The target is CutA, a divalent-cation tolerance protein from Actinomycetes. The binder is an antibody Fv, made of heavy and light variable domains.

Target sequence, possibly one domain of the full protein: MTAENVVVTTTTDSEDAARSLAAGAIEARLGACAQVLGPVTSVYRWEGAVQTEPEWRVEIKTTARRSEELTAHLLEHHTYDTPEVITTPITGGSPAYLSWLAEETR

Starting design: VH: QVQLVQSGAEVKKPGSSVKVSCKASGGTFRKLIISWVRQAPGQGLEWMGGIIIIYDITNYAQKFQGRVTITADESTSTAYMELSSLRSEDTAVYYCARARKQFSHIRFDVWGKGTTVTVSS VL: QSVLTQPPSVSAAPGQKVTISCSGSSSNIGSYSVSWYQQLPGTAPKLLIYDKKPGSSGIPDRFSGSKSGTSATLGITGLQTGDEADYYCGTSDKSLSLGLVFGGGTKLTVL

In silico complex, binder last:
């Protein structure tokens, strides 16, 4: 069976930007709940060298049905040239929570 | 292609305020990050502040904190920089520029032509 | 009182090569990509180089950038009289979230 629920994850370089992305997604009913985590340490290769800097992670719980629209929303509201926006399946969870998730993303 | 058109030259007295406009075209205005950079006569470039329009988030250089206000008006696709309590040292050309970023790597890839502000008594 | 240090001027003959240095710290050049801006007399700055490559289409490949530690270098080969301009380096800084710190500028004269 294909997962009906997903987590859509993005990152950005300030807590204020992360909070804005989270609030916008929930206000648009594209996600039921979002967590802002950070600062996290991002380690990446940039122009041949390994870089380290703080970022803020946004994790948005939603339905598979809304995930494409949520991805488009995050890309539209993100400030990076090439933002991370990735989707991870939710393979299970408490029935009441998953029902609430579906209801809030109708 | 984004283009930035700035308002015309201003002559101001010390103690007054100036508000410079920067009208954008050729892109989606709310997705822009607009920065303001000034250049006093014979001097280098100095960043003053910027706005992430879609989040309505502003950031100001400490030197200008309390004197500068940066705003944007989506209905006219225009960003503004207002500098108050003007002094003769504020005589400069004021540029708006579009910022692009990935992580904290930033560049200003589109510039307005500049607005000359002269502060004299 | 620029945050980044550049030589005030450099010069070379047409057809020659020149480099322009930009010195900073671990809080800026050591952490972030460097951009170079060309300002022709009486005009606005233009993004010339972002990190190591041309910053926009139409910039000749004779312009290049490099970075080592807390220093960056703009290289210009095949100098032309039209290259006479002021050149500024810029980069982010850990103290900023949205802006650039700039060098004081280097005036290039082509003899």
């Amino acid at each position: 069976m294909t997962a009906e629920n997903v987590v859509v994850t993005t990152t950005t370089d300030s807590e204020d930007a992360a909070r804005s992305l989270a609030a916008g997604a929930i206000e648009a009913r594209l996600g039921a709940c979002a967590q802002v985590l950070g600062p996290v340490t991002s380690v990446y290769r940039w122009e041949g060298a390994v870089q380290t800097e703080p970022e803020w992670r946004v994790e948005i719980k939603t339905t598979a049905r809304r995930s494409e629209e949520l991805t488009a929303h995050l890309l539209e509201h993100h400030t990076y040239d090439t933002p991370e926006v990735i989707t991870t399946p939710i393979t299970g969870g408490s029935p009441a929570y998953l029902s609430w998730l579906a209801e809030e993303t109708r | 292609q984004v283009q930035l058109v700035q308002s015309g030259a201003e002559v101001k007295k010390p103690g007054s305020s100036v508000k410079v406009s920067c009208k954008a075209s050729g892109g989606t205005f709310r997705k822009l990050i607009i920065s303001w950079v000034r250049q006093a006569p014979g001097q280098g470039l100095e960043w003053m502040g910027g706005i992430i329009i879609i989040y309505d988030i502003t950031n100001y250089a400490q030197k200008f904190q309390g004197r500068v206000t940066i705003t944007a008006d989506e209905s006219t696709s225009t960003a503004y920089m207002e500098l108050s309590s003007l002094r003769s040292e504020d005589t400069a050309v004021y540029y708006c520029a579009r910022a692009r970023k990935q992580f904290s790597h930033i560049r200003f890839d589109v510039w307005g032509k500049g607005t000359t502000v002269t502060v004299s008594s | 009182q620029s945050v980044l240090t550049q030589p005030p001027s450099v010069s070379a003959a047409p057809g020659q090569k020149v480099t322009i240095s930009c010195s900073g710290s671990s809080s800026n050049i050591g952490s972030y990509s460097v951009s170079w801006y060309q300002q022709l007399p009486g005009t606005a700055p233009k993004l010339l180089i972002y990190d190591k490559k041309p910053g926009s289409s139409g910039i000749p490949d004779r312009f290049s950038g490099s970075k080592s530690g807390t220093s960056a270098t703009l290289g210009i080969t095949g100098l032309q009289t039209g290259d006479e301009a002021d050149y500024y380096c810029g980069t982010s800084d850990k103290s900023l979230s949205l802006g650039l710190v700039f060098g004081g500028g280097t005036k290039l004269t082509v003899l």

The site spans helical residues (D16, A17, S20, L21, E76, H77), strand residues (Y44, W46, Q51, E53, E55) and loops (D13, E47 and T79 through T82). Antibody residues carry the prefix H: or L:, and target residues have none. Numbering runs sequentially along each chain and follows no antibody scheme.

At the start, CDR-H3 lies against the strands and loops, CDR-H2 meets the helices, and CDR-H1 reaches E76 and T79. The light chain sits beside W46 and E47. All structures and changes in binding described here come from computer prediction, with no laboratory measurement. Each trial is built on the current lead and compared with it, beginning with the starting design.

## Trial 1: H:103

H:F103->R is predicted to boost binding, and this design becomes the current lead. In CDR-H3, the phenylalanine packs against Y44, W46, E53, E55 and Y80, a pocket that mixes aromatic rings with acids. Arginine keeps this packing except at W46 and adds a salt bridge to E55, while H:K101 loses its contact with Y80. Arginine probably suits the pocket because its long stem can lie against the rings while its positive tip pairs with a carboxylate.

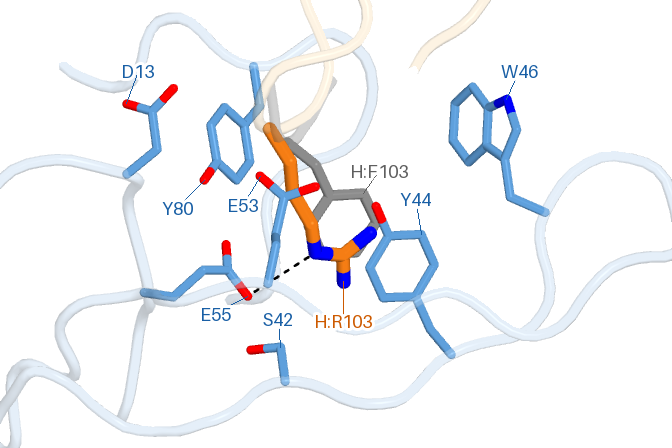
H:F103->R among D13, S42, Y44, W46, E53, E55 and Y80, with the old side chain gray, the new one orange and target residues blue. Dashes in these pictures mark polar contacts in a single prediction; a bond that most other predictions lack is treated as absent in the text.

## Trial 2: H:104

H:S104->A leaves predicted binding about the same, so the lead keeps serine. This CDR-H3 residue hydrogen-bonds to E53 through its side chain and backbone, whereas alanine only grazes D13 and E53. A hydrogen bond that the lead makes from L:D51 to W46 also disappears. These bonds appear dispensable, a reminder that an exposed polar group may do nearly as well with water as with a protein partner.

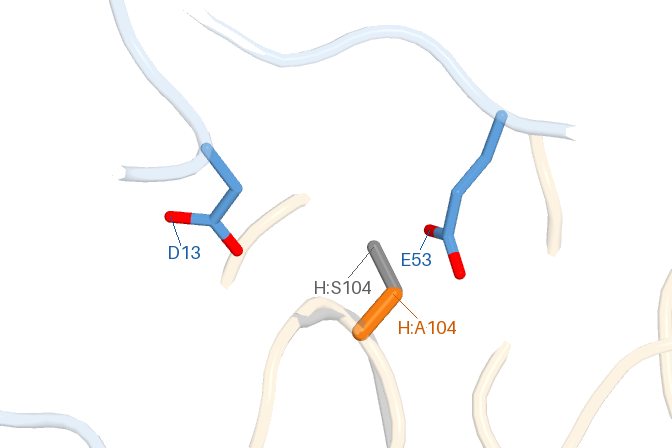
H:S104->A beside D13 and E53.

## Trial 3: H:103

H:R103->G is predicted to diminish binding sharply and is dropped. Without a side chain, the position loses its E55 salt bridge and its packing, leaving only faint contact with D13, E53 and Y80. The L:D51 bond to W46 goes too. An emptied pocket is the likely cause, and glycine may also make the loop more flexible and costlier to hold in place.

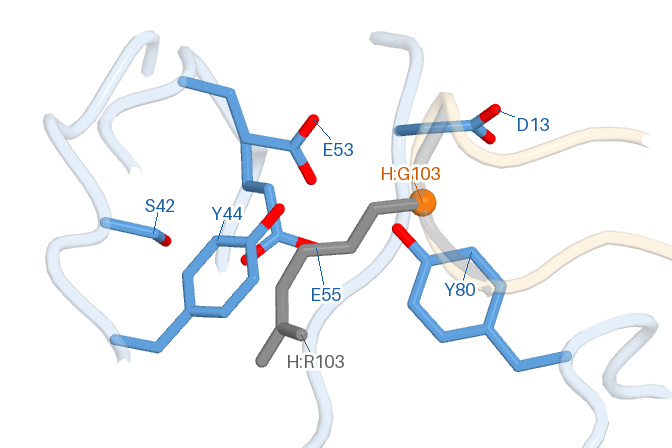
H:R103->G with D13, S42, Y44, E53, E55 and Y80.

## Trial 4: H:104

With H:S104->P, the design is a far poorer predicted binder, and the lead stands. Proline rests against E53 without serine's hydrogen bonds, and neighboring H:R103 no longer packs on E53. Alanine gave up the same bonds at little cost, so their loss is an incomplete explanation. More plausibly, proline's ring restricts the backbone and disturbs how the loop presents H:R103.

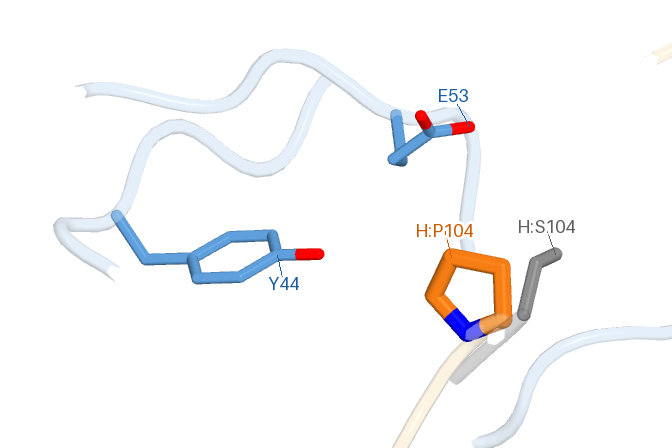
H:S104->P next to Y44 and E53.

## Trial 5: H:105

H:H105->P gives a much poorer predicted binder and is set aside. In the lead, this CDR-H3 histidine hydrogen-bonds to Y44 and packs against Y44 and W46. The proline variant cannot be placed reliably on the target, so its contacts cannot be interpreted. Losing the histidine ring, constraining the backbone, or both could be responsible.

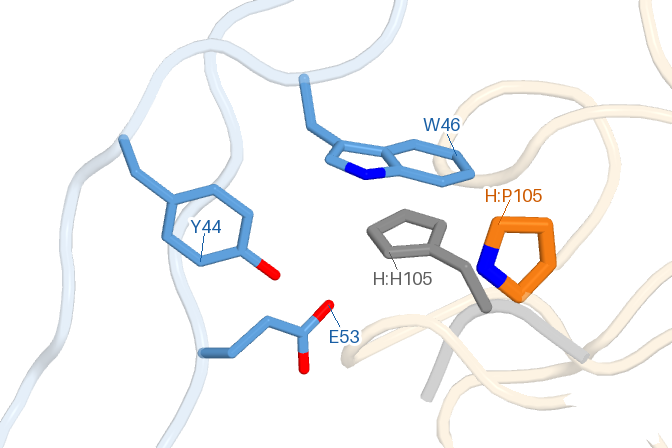
H:H105->P with Y44, W46 and E53.

## Trial 6: H:100 and H:105

Together, H:R100->S / H:H105->F are predicted to diminish binding, and neither is kept. H:R100, in CDR-H3, forms a salt bridge with D81, which the short serine scarcely reaches. Phenylalanine at H:105 still packs against W46 and now meets Q51, but it lacks a polar group to bond with Y44.

H:R103 also loses its packing on E53, and L:S33 and L:D51 lose their hydrogen bonds to W46. Either substitution could be costly, and this trial cannot separate them.

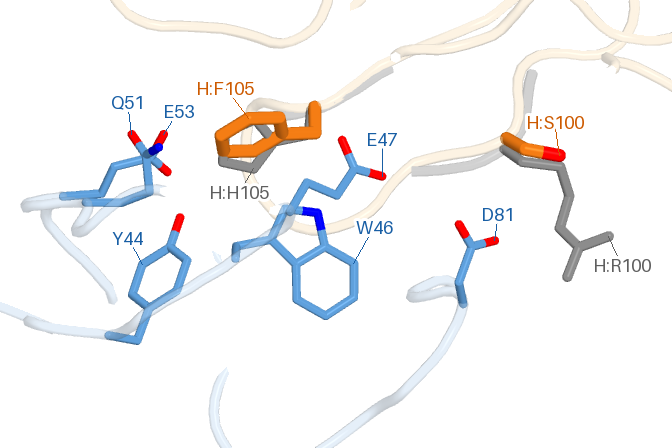
H:R100->S / H:H105->F with Y44, W46, E47, Q51, E53 and D81.

## Trial 7: L:33

L:S33->N makes a poorer predicted binder, so serine stays. The CDR-L1 serine hydrogen-bonds to W46, and asparagine preserves that bond while adding packing against the ring. The L:D51 bond to W46 is lost, but it also vanished in trial 2 with no clear penalty. The contacts do not explain this decline.

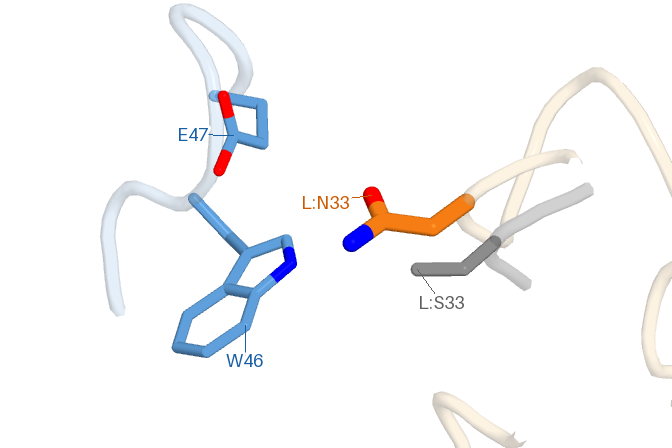
L:S33->N near W46 and E47.

## Trial 8: H:104

H:S104->D is predicted to diminish binding and is not carried forward. In place of serine's hydrogen bonds to E53, aspartate brings a negative charge close to D13 and E53. H:H105 gains a hydrogen bond to W46 as L:D51 loses its own. Since neutral alanine is tolerated here, repulsion between the acids is the likely problem.

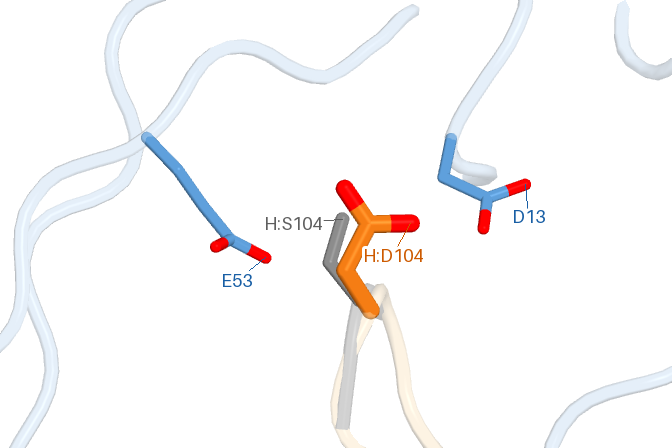
H:S104->D with D13 and E53.

## Trial 9: H:104

The H:S104->E variant is a poorer predicted binder than the lead, which keeps its place. Glutamate gives up the serine's bonds to E53 and sits near negatively charged D13. New hydrogen bonds link H:H105 to W46 and L:Y32 to E53, while H:R103 loses its E53 packing and L:D51 its W46 bond. The extra length of glutamate apparently offers no escape from the repulsion seen with aspartate.

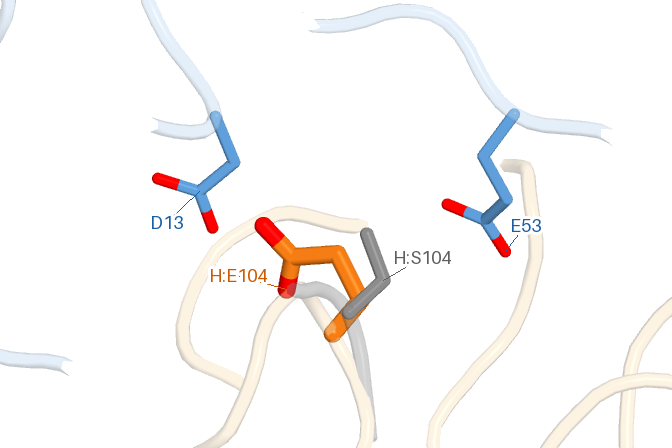
H:S104->E alongside D13 and E53.

## Trial 10: H:103 and L:50

H:R103->N / L:Y50->G is predicted to diminish binding, and the lead is unchanged. Asparagine still packs against Y44 and Y80 and hydrogen-bonds to E53 and E55, but it has no charge for a salt bridge. The framework residue L:Y50 only brushes W46, and its glycine replacement only brushes E47.

Nearby, L:S33 gains a hydrogen bond to E47, while L:D51 loses its W46 bond and E47 packing. Losing arginine's charge would fit the earlier trials at H:103, though removing the tyrosine could also unsettle the light chain's contacts.

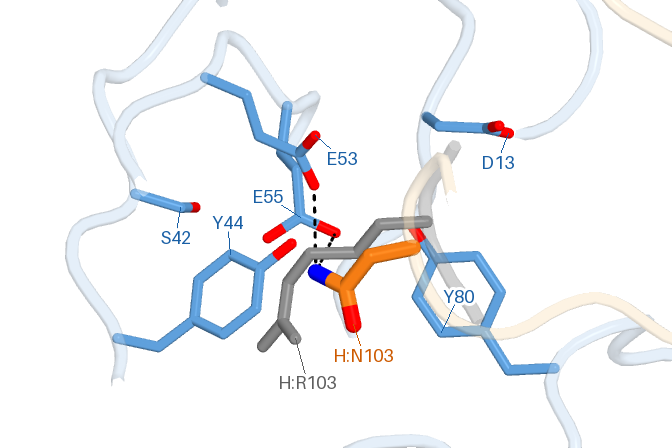
H:R103->N with D13, S42, Y44, E53, E55 and Y80.

## Trial 11: H:100

H:R100->L yields a poorer predicted binder and is discarded. Leucine hardly contacts D81 and cannot replace arginine's salt bridge, and no other contacts change. This suggests that the charge pair matters even though H:R107 also pairs with D81. The same loss may account for some of the decline in trial 6.

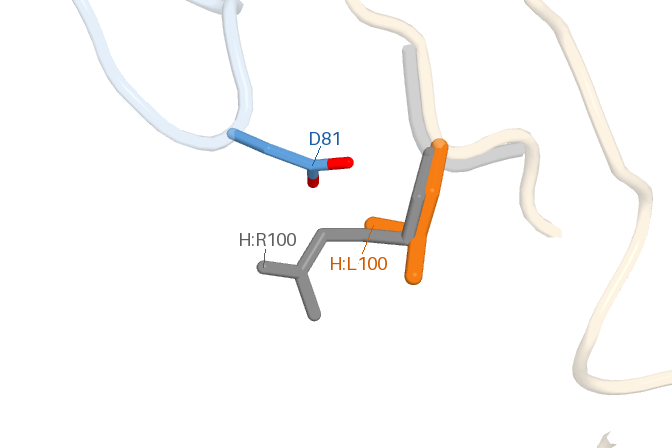
H:R100->L beside D81.

## Trial 12: L:33

L:S33->T has no clear effect on predicted binding, and the lead retains serine. Threonine keeps the hydrogen bond to W46 and adds both a bond to E47 and packing against it, while the L:D51 bond to W46 drops away. The position seems to accept either small hydroxyl side chain, with no net benefit from the added contacts.

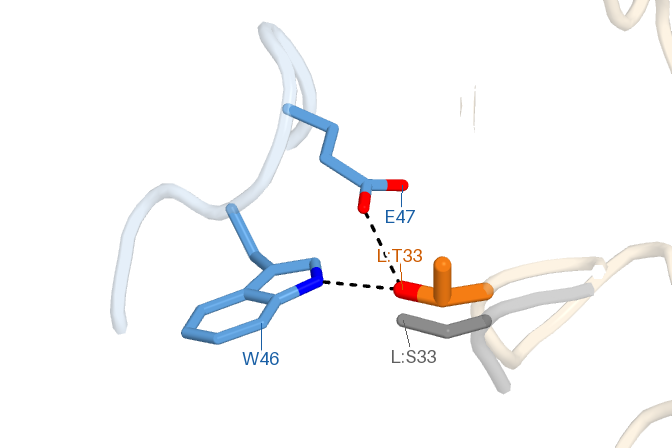
L:S33->T with W46 and E47.

## Trial 13: H:31

H:K31->Y is predicted to diminish binding, so lysine remains. In the lead, this CDR-H1 residue packs against E76 and hydrogen-bonds to the backbone of L75 and H78. Tyrosine packs against E76 and bonds to it, and H:I52 gains contact with T79, but the backbone bonds are gone. A flexible, positive lysine probably fits the carbonyls and acid at this helix end better than a rigid, neutral ring.

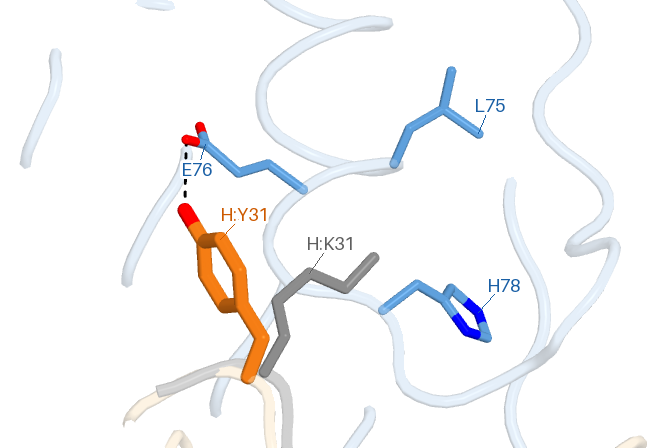
H:K31->Y near L75, E76 and H78.

## Trial 14: H:55

H:Y55->H is a better predicted binder and takes over as the current lead. The CDR-H2 tyrosine packs against A17, S20, L21 and T79 and hydrogen-bonds to the backbone of H77. Histidine gives up T79 but keeps the rest and adds a hydrogen bond to S20. Its smaller ring, whose nitrogens can donate or accept hydrogen bonds, seems well matched to this partly polar spot between helices.

Elsewhere, L:K53 gains a salt bridge to E47 and H:K31 loses its bond to L75, so the benefit may not be entirely local.

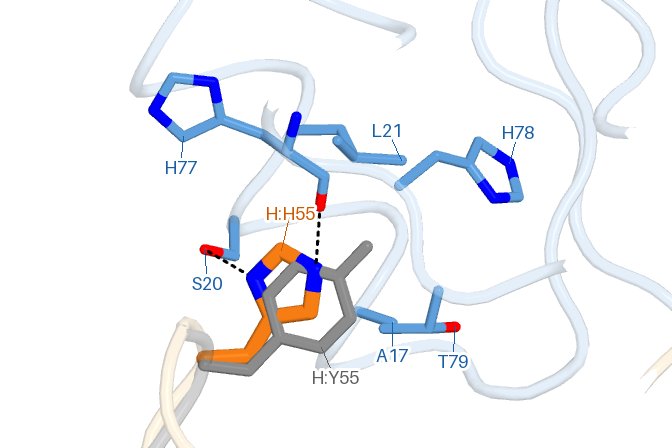
H:Y55->H among A17, S20, L21, H77, H78 and T79.

## Trial 15: L:52

Predicted binding is essentially unchanged by L:K52->H, which is not adopted. The CDR-L2 lysine makes only marginal contact with E47. Histidine hydrogen-bonds to that glutamate, but the salt bridge from L:K53 is lost. One interaction with E47 may simply be replacing another.

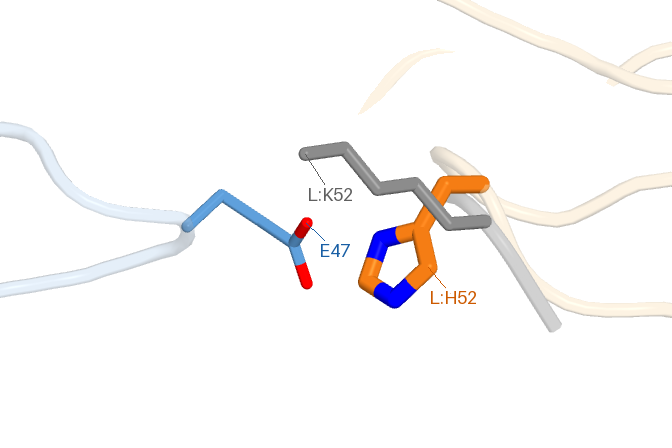
L:K52->H next to E47.

## Trial 16: H:55 and H:101

H:H55->Y / H:K101->G is predicted to diminish binding greatly, and the lead holds. Restoring tyrosine removes the S20 hydrogen bond and recovers T79 packing. Glycine at H:101 preserves the backbone-to-backbone bond with D81 but loses lysine's salt bridge to D13.

Further along CDR-H3, H:R103 loses its E53 packing, H:S104 its backbone bond to E53, and H:H105 its Y44 packing. L:Y32 now engages E53, and H:K31 regains its L75 bond. Undoing trial 14 should cost something, but the size of the drop and the changes along the loop suggest that removing H:K101 hurts as well. That substitution is not tested alone.

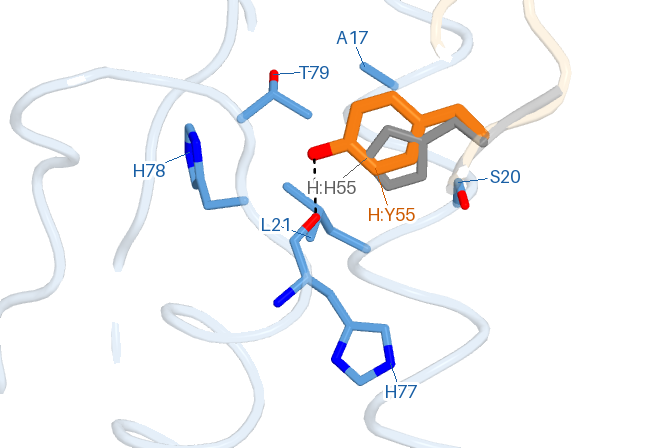
H:H55->Y with A17, S20, L21, H77, H78 and T79.

## Trial 17: H:33 and L:51

H:I33->L / L:D51->K is predicted to boost binding, and both substitutions enter the lead. In CDR-H1, leucine packs against T79 as isoleucine did. In CDR-L2, aspartate held a negative charge close to E47, whereas lysine packs against W46 and E47, without forming a salt bridge.

H:I52 and H:K101 gain packing on T79, L:S33 gains a hydrogen bond to E47, and L:K53 loses its salt bridge. Relief of repulsion at E47 and closer packing around T79 are both plausible, so neither substitution can take sole credit.

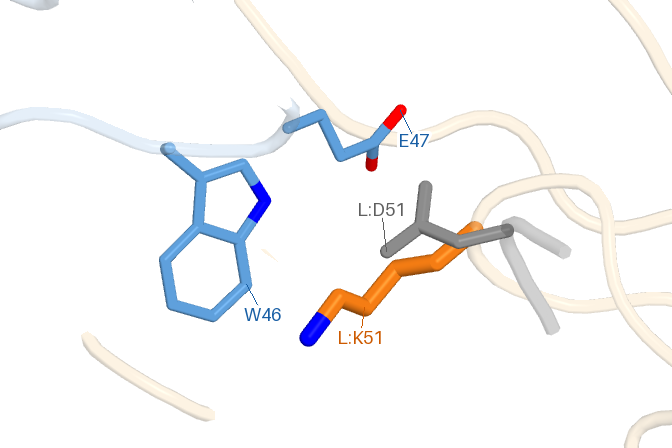
L:D51->K beside W46 and E47.

## What the predictions favor

The best design overall is the lead from trial 17, carrying H:I33->L / H:Y55->H / H:F103->R / L:D51->K. It is a far better predicted binder than the start, and its interface is modelled with confidence.

Final design: VH: QVQLVQSGAEVKKPGSSVKVSCKASGGTFRKLLISWVRQAPGQGLEWMGGIIIIHDITNYAQKFQGRVTITADESTSTAYMELSSLRSEDTAVYYCARARKQRSHIRFDVWGKGTTVTVSS VL: QSVLTQPPSVSAAPGQKVTISCSGSSSNIGSYSVSWYQQLPGTAPKLLIYKKKPGSSGIPDRFSGSKSGTSATLGITGLQTGDEADYYCGTSDKSLSLGLVFGGGTKLTVL

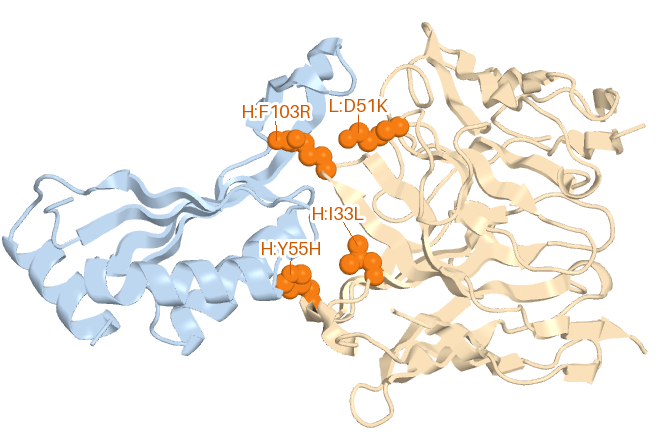
The whole final complex, with the target pale blue, the binder pale orange and side chains that differ from the start shown as orange spheres.

The predictions favor a positively charged CDR-H3 that also packs against the target's aromatic rings. H:103 does best as arginine, lying against Y44 and Y80 and pairing with E55. Arginine at H:100 pairs with D81, and lysine at H:101 with D13, though the evidence for the latter comes from a combined change. H:104 accepts small, neutral serine or alanine, and histidine at H:105 provides a polar ring for Y44 and W46. H:Q102 and H:R107 also contact the target, but their importance is untested.

Along the helices, the predictions prefer histidine at H:55 for S20 and the H77 backbone, and lysine at H:31 near E76. On the light chain, serine or threonine suits L:33 beside W46. Leucine at H:33 and lysine at L:51 are favored as a pair.

The changes to avoid are acids at H:104, proline at H:104 or H:105, glycine at H:103, and the loss of positive side chains that face the target's acids. Extra contacts alone do not reliably improve predicted binding, which appears to depend more on matching charge, filling the pocket at H:103 and preserving the shape of CDR-H3.